A binder for this site on the 2'-5' RNA ligase of Paenibacillus faces two kinds of chemistry at once. Aromatic and aliphatic side chains offer surface to bury, but they lie among charged groups and exposed loop backbone, which give up water readily only in exchange for a polar partner.

The target sequence is MKYFFGIVPPLSIYEKLMSVRNQYHYSGVEPHITVKLSYGTGTIMPVNWMSECKRIIEGFRSFSVSVGELRYFGDKDVLYIGAHSPELTELHRKLVAVFEPTEEQTKRCFELNLYIPHITVAKKSSLSEEILEEMERTLSPHFRDRQTFDVHEIRLYARDDQDKTFQKYEDIQMTR

The starting design, a helical minibinder of 71 residues, is QRNFNPDFARRMQQALAIAIENSNGDDEEEMYLTGASLHMDRVRAGDQEAGEALYDYLKHKLPDSELLKER

Co-folded model of the target and the binder:
Amino acid sequence: MKYFFGIVPPLSIYEKLMSVRNQYHYSGVEPHITVKLSYGTGTIMPVNWMSECKRIIEGFRSFSVSVGELRYFGDKDVLYIGAHSPELTELHRKLVAVFEPTEEQTKRCFELNLYIPHITVAKKSSLSEEILEEMERTLSPHFRDRQTFDVHEIRLYARDDQDKTFQKYEDIQMTR
Amino acid sequence: QRNFNPDFARRMQQALAIAIENSNGDDEEEMYLTGASLHMDRVRAGDQEAGEALYDYLKHKLPDSELLKER
Repeated sequence: MKYFFGIVPPLSIYEKLMSVRNQYHYSGVEPHITVKLSYGTGTIMPVNWMSECKRIIEGFRSFSVSVGELRYFGDKDVLYIGAHSPELTELHRKLVAVFEPTEEQTKRCFELNLYIPHITVAKKSSLSEEILEEMERTLSPHFRDRQTFDVHEIRLYARDDQDKTFQKYEDIQMTR
Repeated sequence: QRNFNPDFARRMQQALAIAIENSNGDDEEEMYLTGASLHMDRVRAGDQEAGEALYDYLKHKLPDSELLKER
């Protein structure tokens, strides 16, 4: 079993992203902002990691996230939306600490100082560049201005080793 | 300390493109690949920490690549 923690964007953003994904048959994990991925190879899992992470999330005050414009990285390899929130970064660091990672593990997983929160829209590895450009054109009017939303829950995703796709496992409610 | 000069940064971007092309649709692998890819602009801007992390990731994915040899 593999796990990650994510934020599901509000319905207004989620529906727009899903509509475009369905139009172009893009499959994968639902739209989300990754807060903490479970592992790279060789990470040791503390026995109580799930209960500790849930305790941290349940005790964490609800917070705002802002999302910006659609962007590419590389040679249009991934279409994404950047996200920003100091509280999100703090939650990320608290969850990482539960796993007691080495510096090598946090660096290899792009965590802590290397953490860049974002929503992945689509990837060239799954679709053609031409389709990514069409998705960008369709979505751009909805993401011209920065948007802010409140986070009240964190979603735990899981998959077994035979599956390639993470699915919702549990929603964890945060303190008001 | 590794020098992420423009020629080496360009070769790292080529190695990253190969890693993207070799992806097989595993969600976890693609999440790490996406995370790695977001640092390429930081590497070009001279961010040493981002450069070392991206290099280590690419070296793990492509251990024998001539693109990752320092010159």

All structures here are computed, and the effect of each change is inferred from a prediction of the interface rather than measured. Each variant is compared with its parent, the best design up to that point.

Glu49Trp replaces a glutamate in the binder's third helix that rests against target Leu114. Predicted affinity is essentially unchanged, and the parent stays. The tryptophan finds no steady partner on the target, so its large hydrophobic surface probably goes unused.

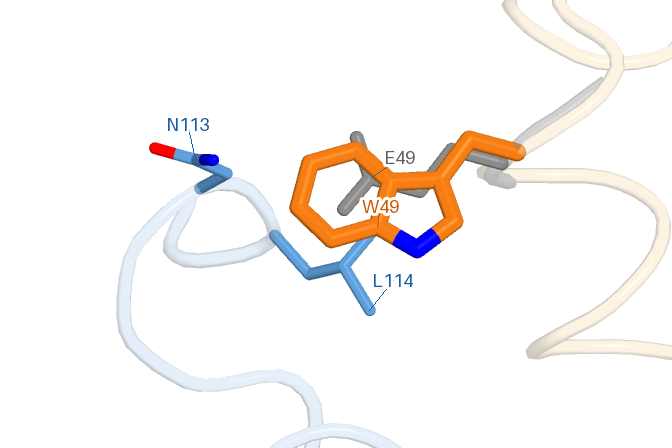
Glu49Trp beside target Asn113 and Leu114, with the old side chain in gray, the new one in orange and target residues in blue. Only one of the repeated predictions is pictured each time, with dashes for its possible hydrogen bonds; the description keeps to bonds found in a majority of the models.

One turn along the same helix, Ala53Lys alters an alanine that lies against target Lys107 and Phe110. Predicted affinity decreases, and the change is dropped. The binder can no longer be placed with confidence, so any explanation is tentative, but a long cationic side chain may both crowd this spot and repel Lys107.

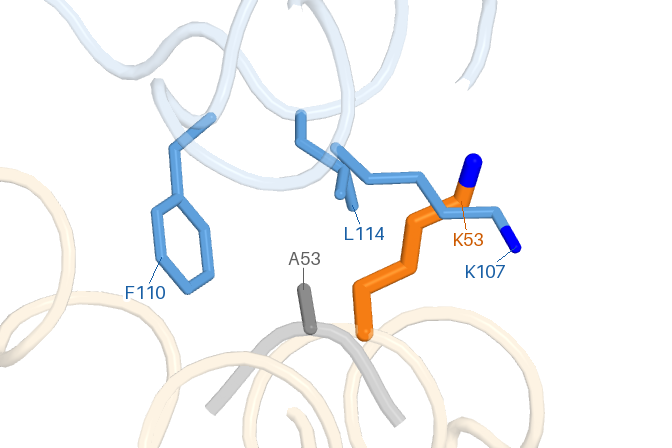
Ala53Lys with target Lys107, Phe110 and Leu114.

Ala53Trp puts a bulky, uncharged ring in the same place, next to target Lys107 and Phe110. This too decreases predicted affinity, and alanine is retained. The tryptophan touches target Lys107 and Leu114 but not Phe110, while binder Arg42 and Glu49 lose their respective contacts with Ile116 and Leu114. Since two chemically different replacements both do harm, size is the likely common cause.

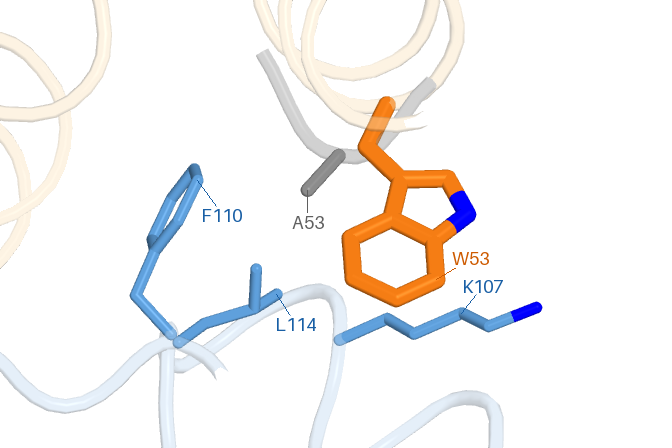
Ala53Trp with target Lys107, Phe110 and Leu114.

In the second helix, Tyr32Gln exchanges a tyrosine that contacts target Leu37 and Cys109 for a smaller amide. The result is a large increase in predicted affinity, and this variant becomes the parent. Glutamine keeps only the Leu37 contact, and in the first helix binder Gln13 now meets target Phe73 and Gly74. The binder may settle a little differently, but the contacts do not account for so large a gain.

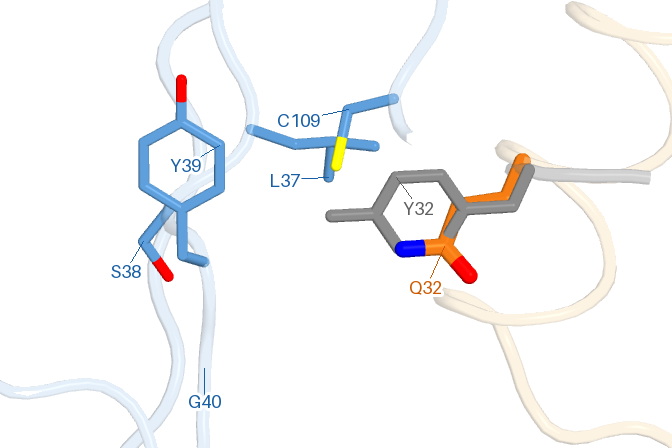
Tyr32Gln near target Leu37, Ser38, Tyr39, Gly40 and Cys109.

Leu38Ala shortens a second-helix leucine that reaches target Tyr80, Ile116 and His118. Predicted affinity decreases, so the parent keeps its leucine. Alanine touches only target Phe73, and binder Gln13 and Leu16 lose contact with that ring. In this parent, the lost packing apparently outweighs the contacts gained elsewhere.

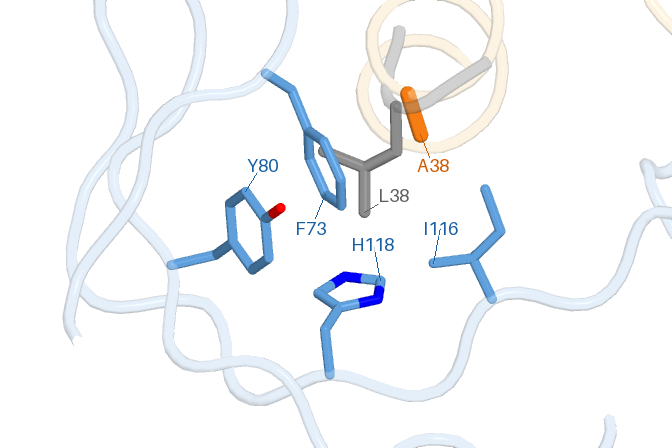
Leu38Ala among target Phe73, Tyr80, Ile116 and His118.

Leu54Val alters a third-helix leucine that leans on target Phe110. With valine, predicted affinity decreases, and the variant is set aside. The Phe110 contact survives, but binder Gln13, Leu16 and Ile20 all part from target Phe73. A shorter, β-branched residue is less comfortable in a helix and may disturb how the binder's helices sit together.

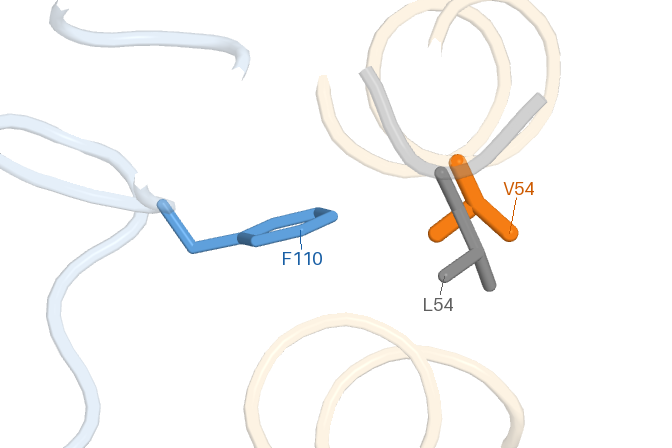
Leu54Val against target Phe110.

Gln32Tyr/His39Met/His60Arg makes three changes at once. In the parent, Gln32 touches target Leu37, and His60 has no steady partner. His39 lies against target Phe110, Leu114 and Ile116 and hydrogen bonds to the Leu114 backbone. Together the changes increase predicted affinity, and all three pass into the new parent.

Tyr32 regains target Cys109, Met39 covers the same hydrophobic patch without the hydrogen bond, and Arg60 lies against target Arg108 despite their like charges. Flexible, nonpolar methionine plausibly suits that patch better than histidine does, but no single change can be credited. In particular, the result does not show that the return to tyrosine helps.

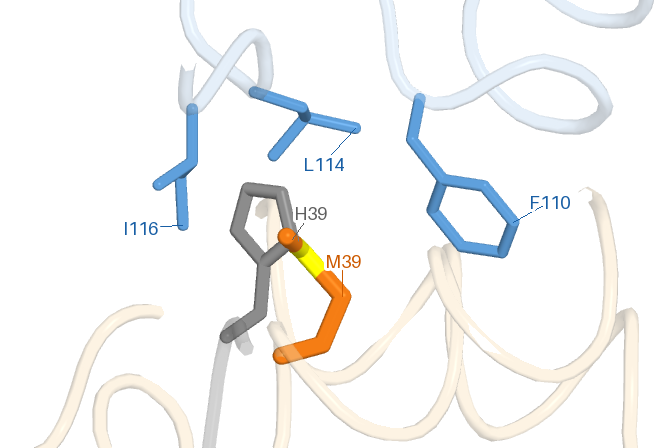
His39Met, one of the three changes, with target Phe110, Leu114 and Ile116.

Met39Tyr replaces the new methionine, which contacts target Phe110, Leu114 and Ile116, with a phenol ring. Predicted affinity decreases sharply, and methionine stays. No reliable bound arrangement emerges for this variant. A position that accepts histidine and methionine may lack room for the larger, rigid tyrosine.

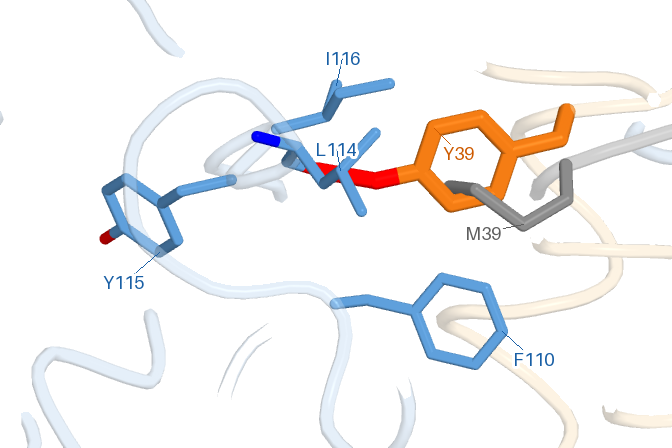
Met39Tyr with target Phe110, Leu114, Tyr115 and Ile116.

Gln13Arg adds a positive charge to the first helix, where glutamine touches target Asp75 and hydrogen bonds to Asp77. Predicted affinity holds level, and the change is not carried forward. Arginine forms salt bridges with both aspartates but also comes close to target Lys124. That repulsion, along with the cost of stripping water from charged groups, may cancel the benefit.

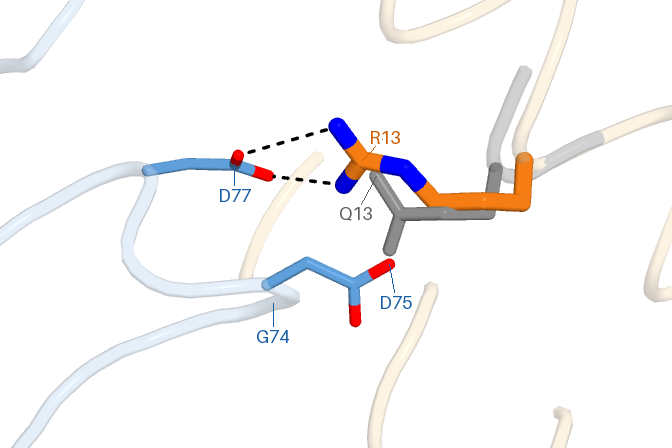
Gln13Arg beside target Gly74, Asp75 and Asp77.

Ile20Val removes one carbon from a first-helix side chain that meets target Asp77, Lys124 and Ser125. There is no appreciable change in predicted affinity, and the parent stands. Valine reaches the same residues, which suggests that the extra carbon contributes little against this polar surface.

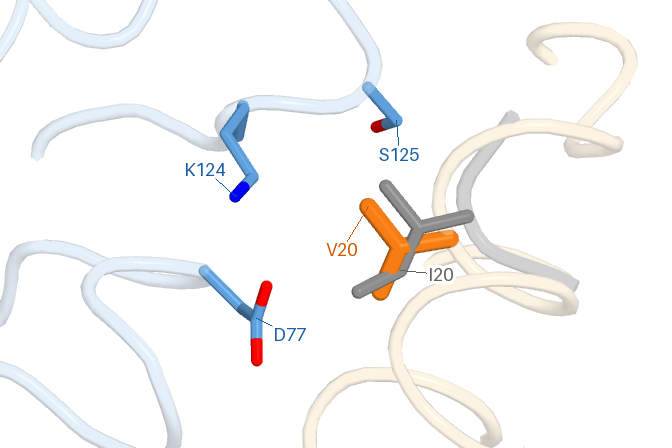
Ile20Val with target Asp77, Lys124 and Ser125.

Leu38Ala now appears in the parent carrying Tyr32, Met39 and Arg60, where the leucine contacts target Phe73, Ile116 and His118. Here predicted affinity increases, and the variant becomes the parent. Alanine again touches only Phe73, but binder Glu30 and Thr34 gain hydrogen bonds to target Lys123, which the earlier Leu38Ala variant does not gain. The smaller side chain may let the helix settle more favorably in this setting. Neighboring Met39 could be responsible for the reversal, although the two parents also differ at positions 32 and 60.

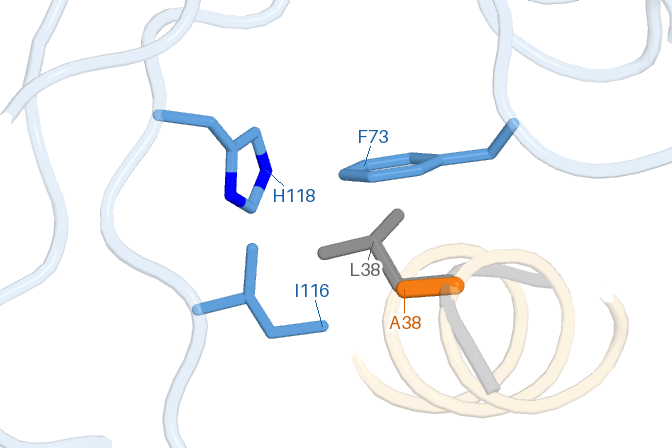
Leu38Ala with target Phe73, Ile116 and His118.

Arg42Val removes a second-helix arginine that hydrogen bonds to the backbone of target Asn113 and Leu114 and also rests on Leu114. A large decrease in predicted affinity follows, and arginine is kept. The modelled complex is too uncertain to supply new contacts. Valine has neither the reach nor the side-chain donors to engage that loop, so an anchor is probably lost.

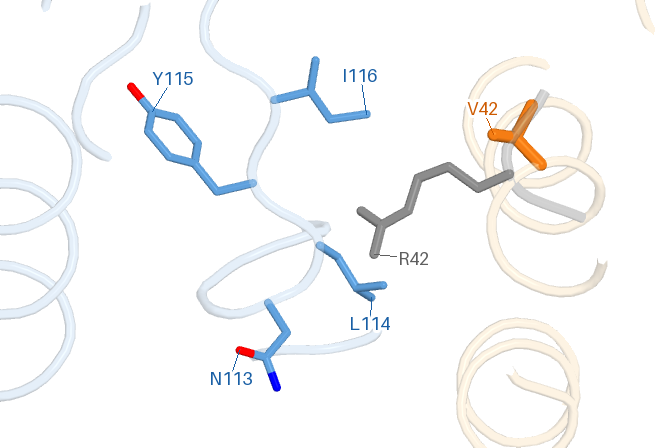
Arg42Val, laid onto the parent's pose, with target Asn113, Leu114, Tyr115 and Ile116.

Asp56Asn neutralizes a third-helix aspartate that forms a salt bridge with target Lys107. Predicted affinity stays about where it is, and the parent is unchanged. Asparagine makes no lasting contact with the target. The ion pair therefore seems to be worth little, as is common where water competes for both charges.

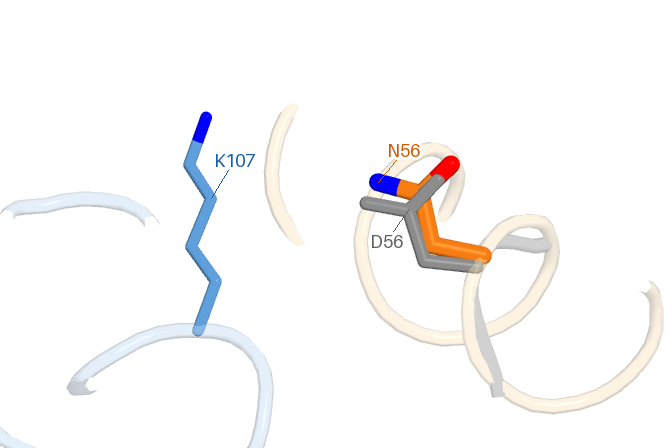
Asp56Asn near target Lys107.

Asp27Ser/Asp41Pro/Asp56Ser replaces three aspartates. Asp27, at the start of the second helix, fits against target Val29, Lys164, Thr165 and Phe166 and hydrogen bonds to the backbone of Lys164 and Phe166. Asp41 bonds to the backbone of target Gly74, and Asp56 pairs with Lys107. Predicted affinity decreases steeply, and none of the changes is kept.

Ser27 still bonds to the Lys164 backbone but not to that of Phe166, while Pro41 and Ser56 have no steady partners. Binder Arg44 also loses its salt bridge with target Asp75. Given the tolerance of asparagine at position 56, the likelier causes are the lost hydrogen bonds and a proline within the helix, though their shares cannot be separated.

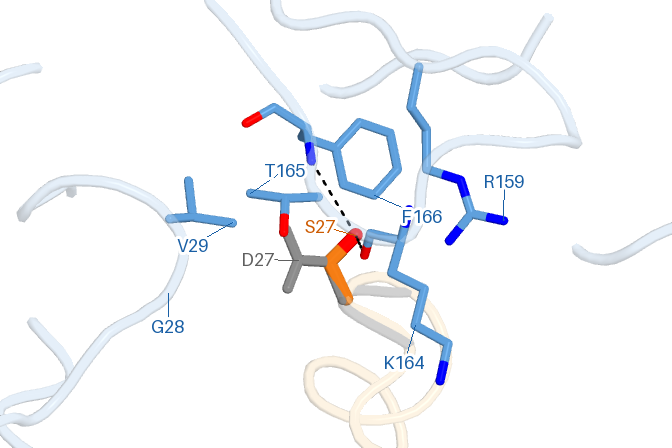
Asp27Ser, one of the three changes, with target Gly28, Val29, Arg159, Lys164, Thr165 and Phe166.

Glu28Gln/Leu33Met/Arg42Val spans the second helix. Glu28 forms a salt bridge with target Lys2, touches Phe166, and hydrogen bonds to Ser38 and the Gly40 backbone. Leu33 only grazes target Ser125, and Arg42 holds the backbone of Asn113 and Leu114. The combination greatly decreases predicted affinity, and the parent is retained. No dependable placement of the binder is found. Arg42Val alone has a similarly severe effect, so this variant says little about the other two changes.

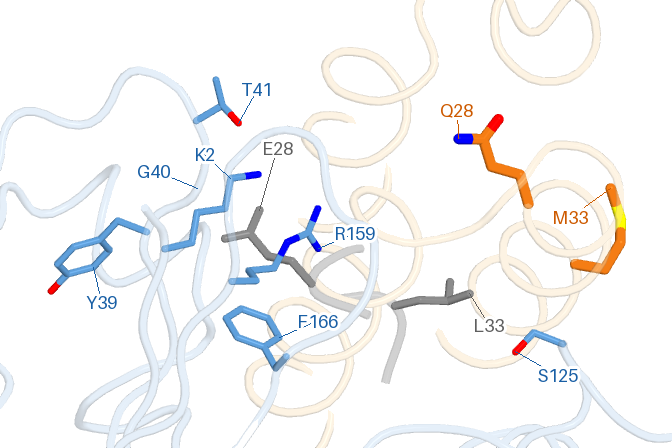
Glu28Gln and Leu33Met, laid onto the parent's pose, with target residues including Lys2, Gly40, Ser125 and Phe166.

The best design overall is Leu38Ala/His39Met/His60Arg relative to the start, with position 32 back at tyrosine. Its modelled interface is confident, and its predicted affinity is far higher than that of the starting design.

Its sequence is QRNFNPDFARRMQQALAIAIENSNGDDEEEMYLTGASAMMDRVRAGDQEAGEALYDYLKRKLPDSELLKER

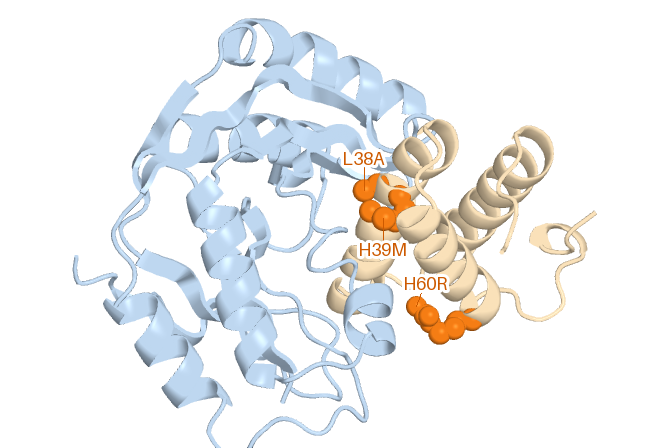
The whole final complex, with the target in pale blue, the binder in pale orange and the side chains that differ from the start as orange spheres.

The predictions favor a binder whose second helix carries the interface, with a nonpolar middle held between polar anchors. At one end, binder Asp26, Glu28 and Glu30 pair with target Arg159, Lys2 and Lys123, while Asp27 bonds to loop backbone. In the middle, binder Met31 covers target Phe4, Val29, Leu37 and Phe166, and Met39 lies on Phe110 and Leu114. These roles rest mainly on the modelled contacts. At the other end, Asp41 and Arg42 engage target backbone, and the case for a long hydrogen-bond donor at 42 is supported by a single change.

Around target Phe110, the predictions favor a close fit: alanine at binder position 53, leucine over valine at 54, and methionine over tyrosine at 39. Alanine at 38 is favored only in the parent with Tyr32, Met39 and Arg60. Glutamine at 32 is favored in the starting design but untested in the final one. Extra salt bridges from position 13, the charge at 56 and a large ring at 49 make little computed difference. The changes to avoid are bulk at 53, tyrosine at 39, loss of the arginine at 42 and, less certainly, loss of Asp27 or a proline within the second helix.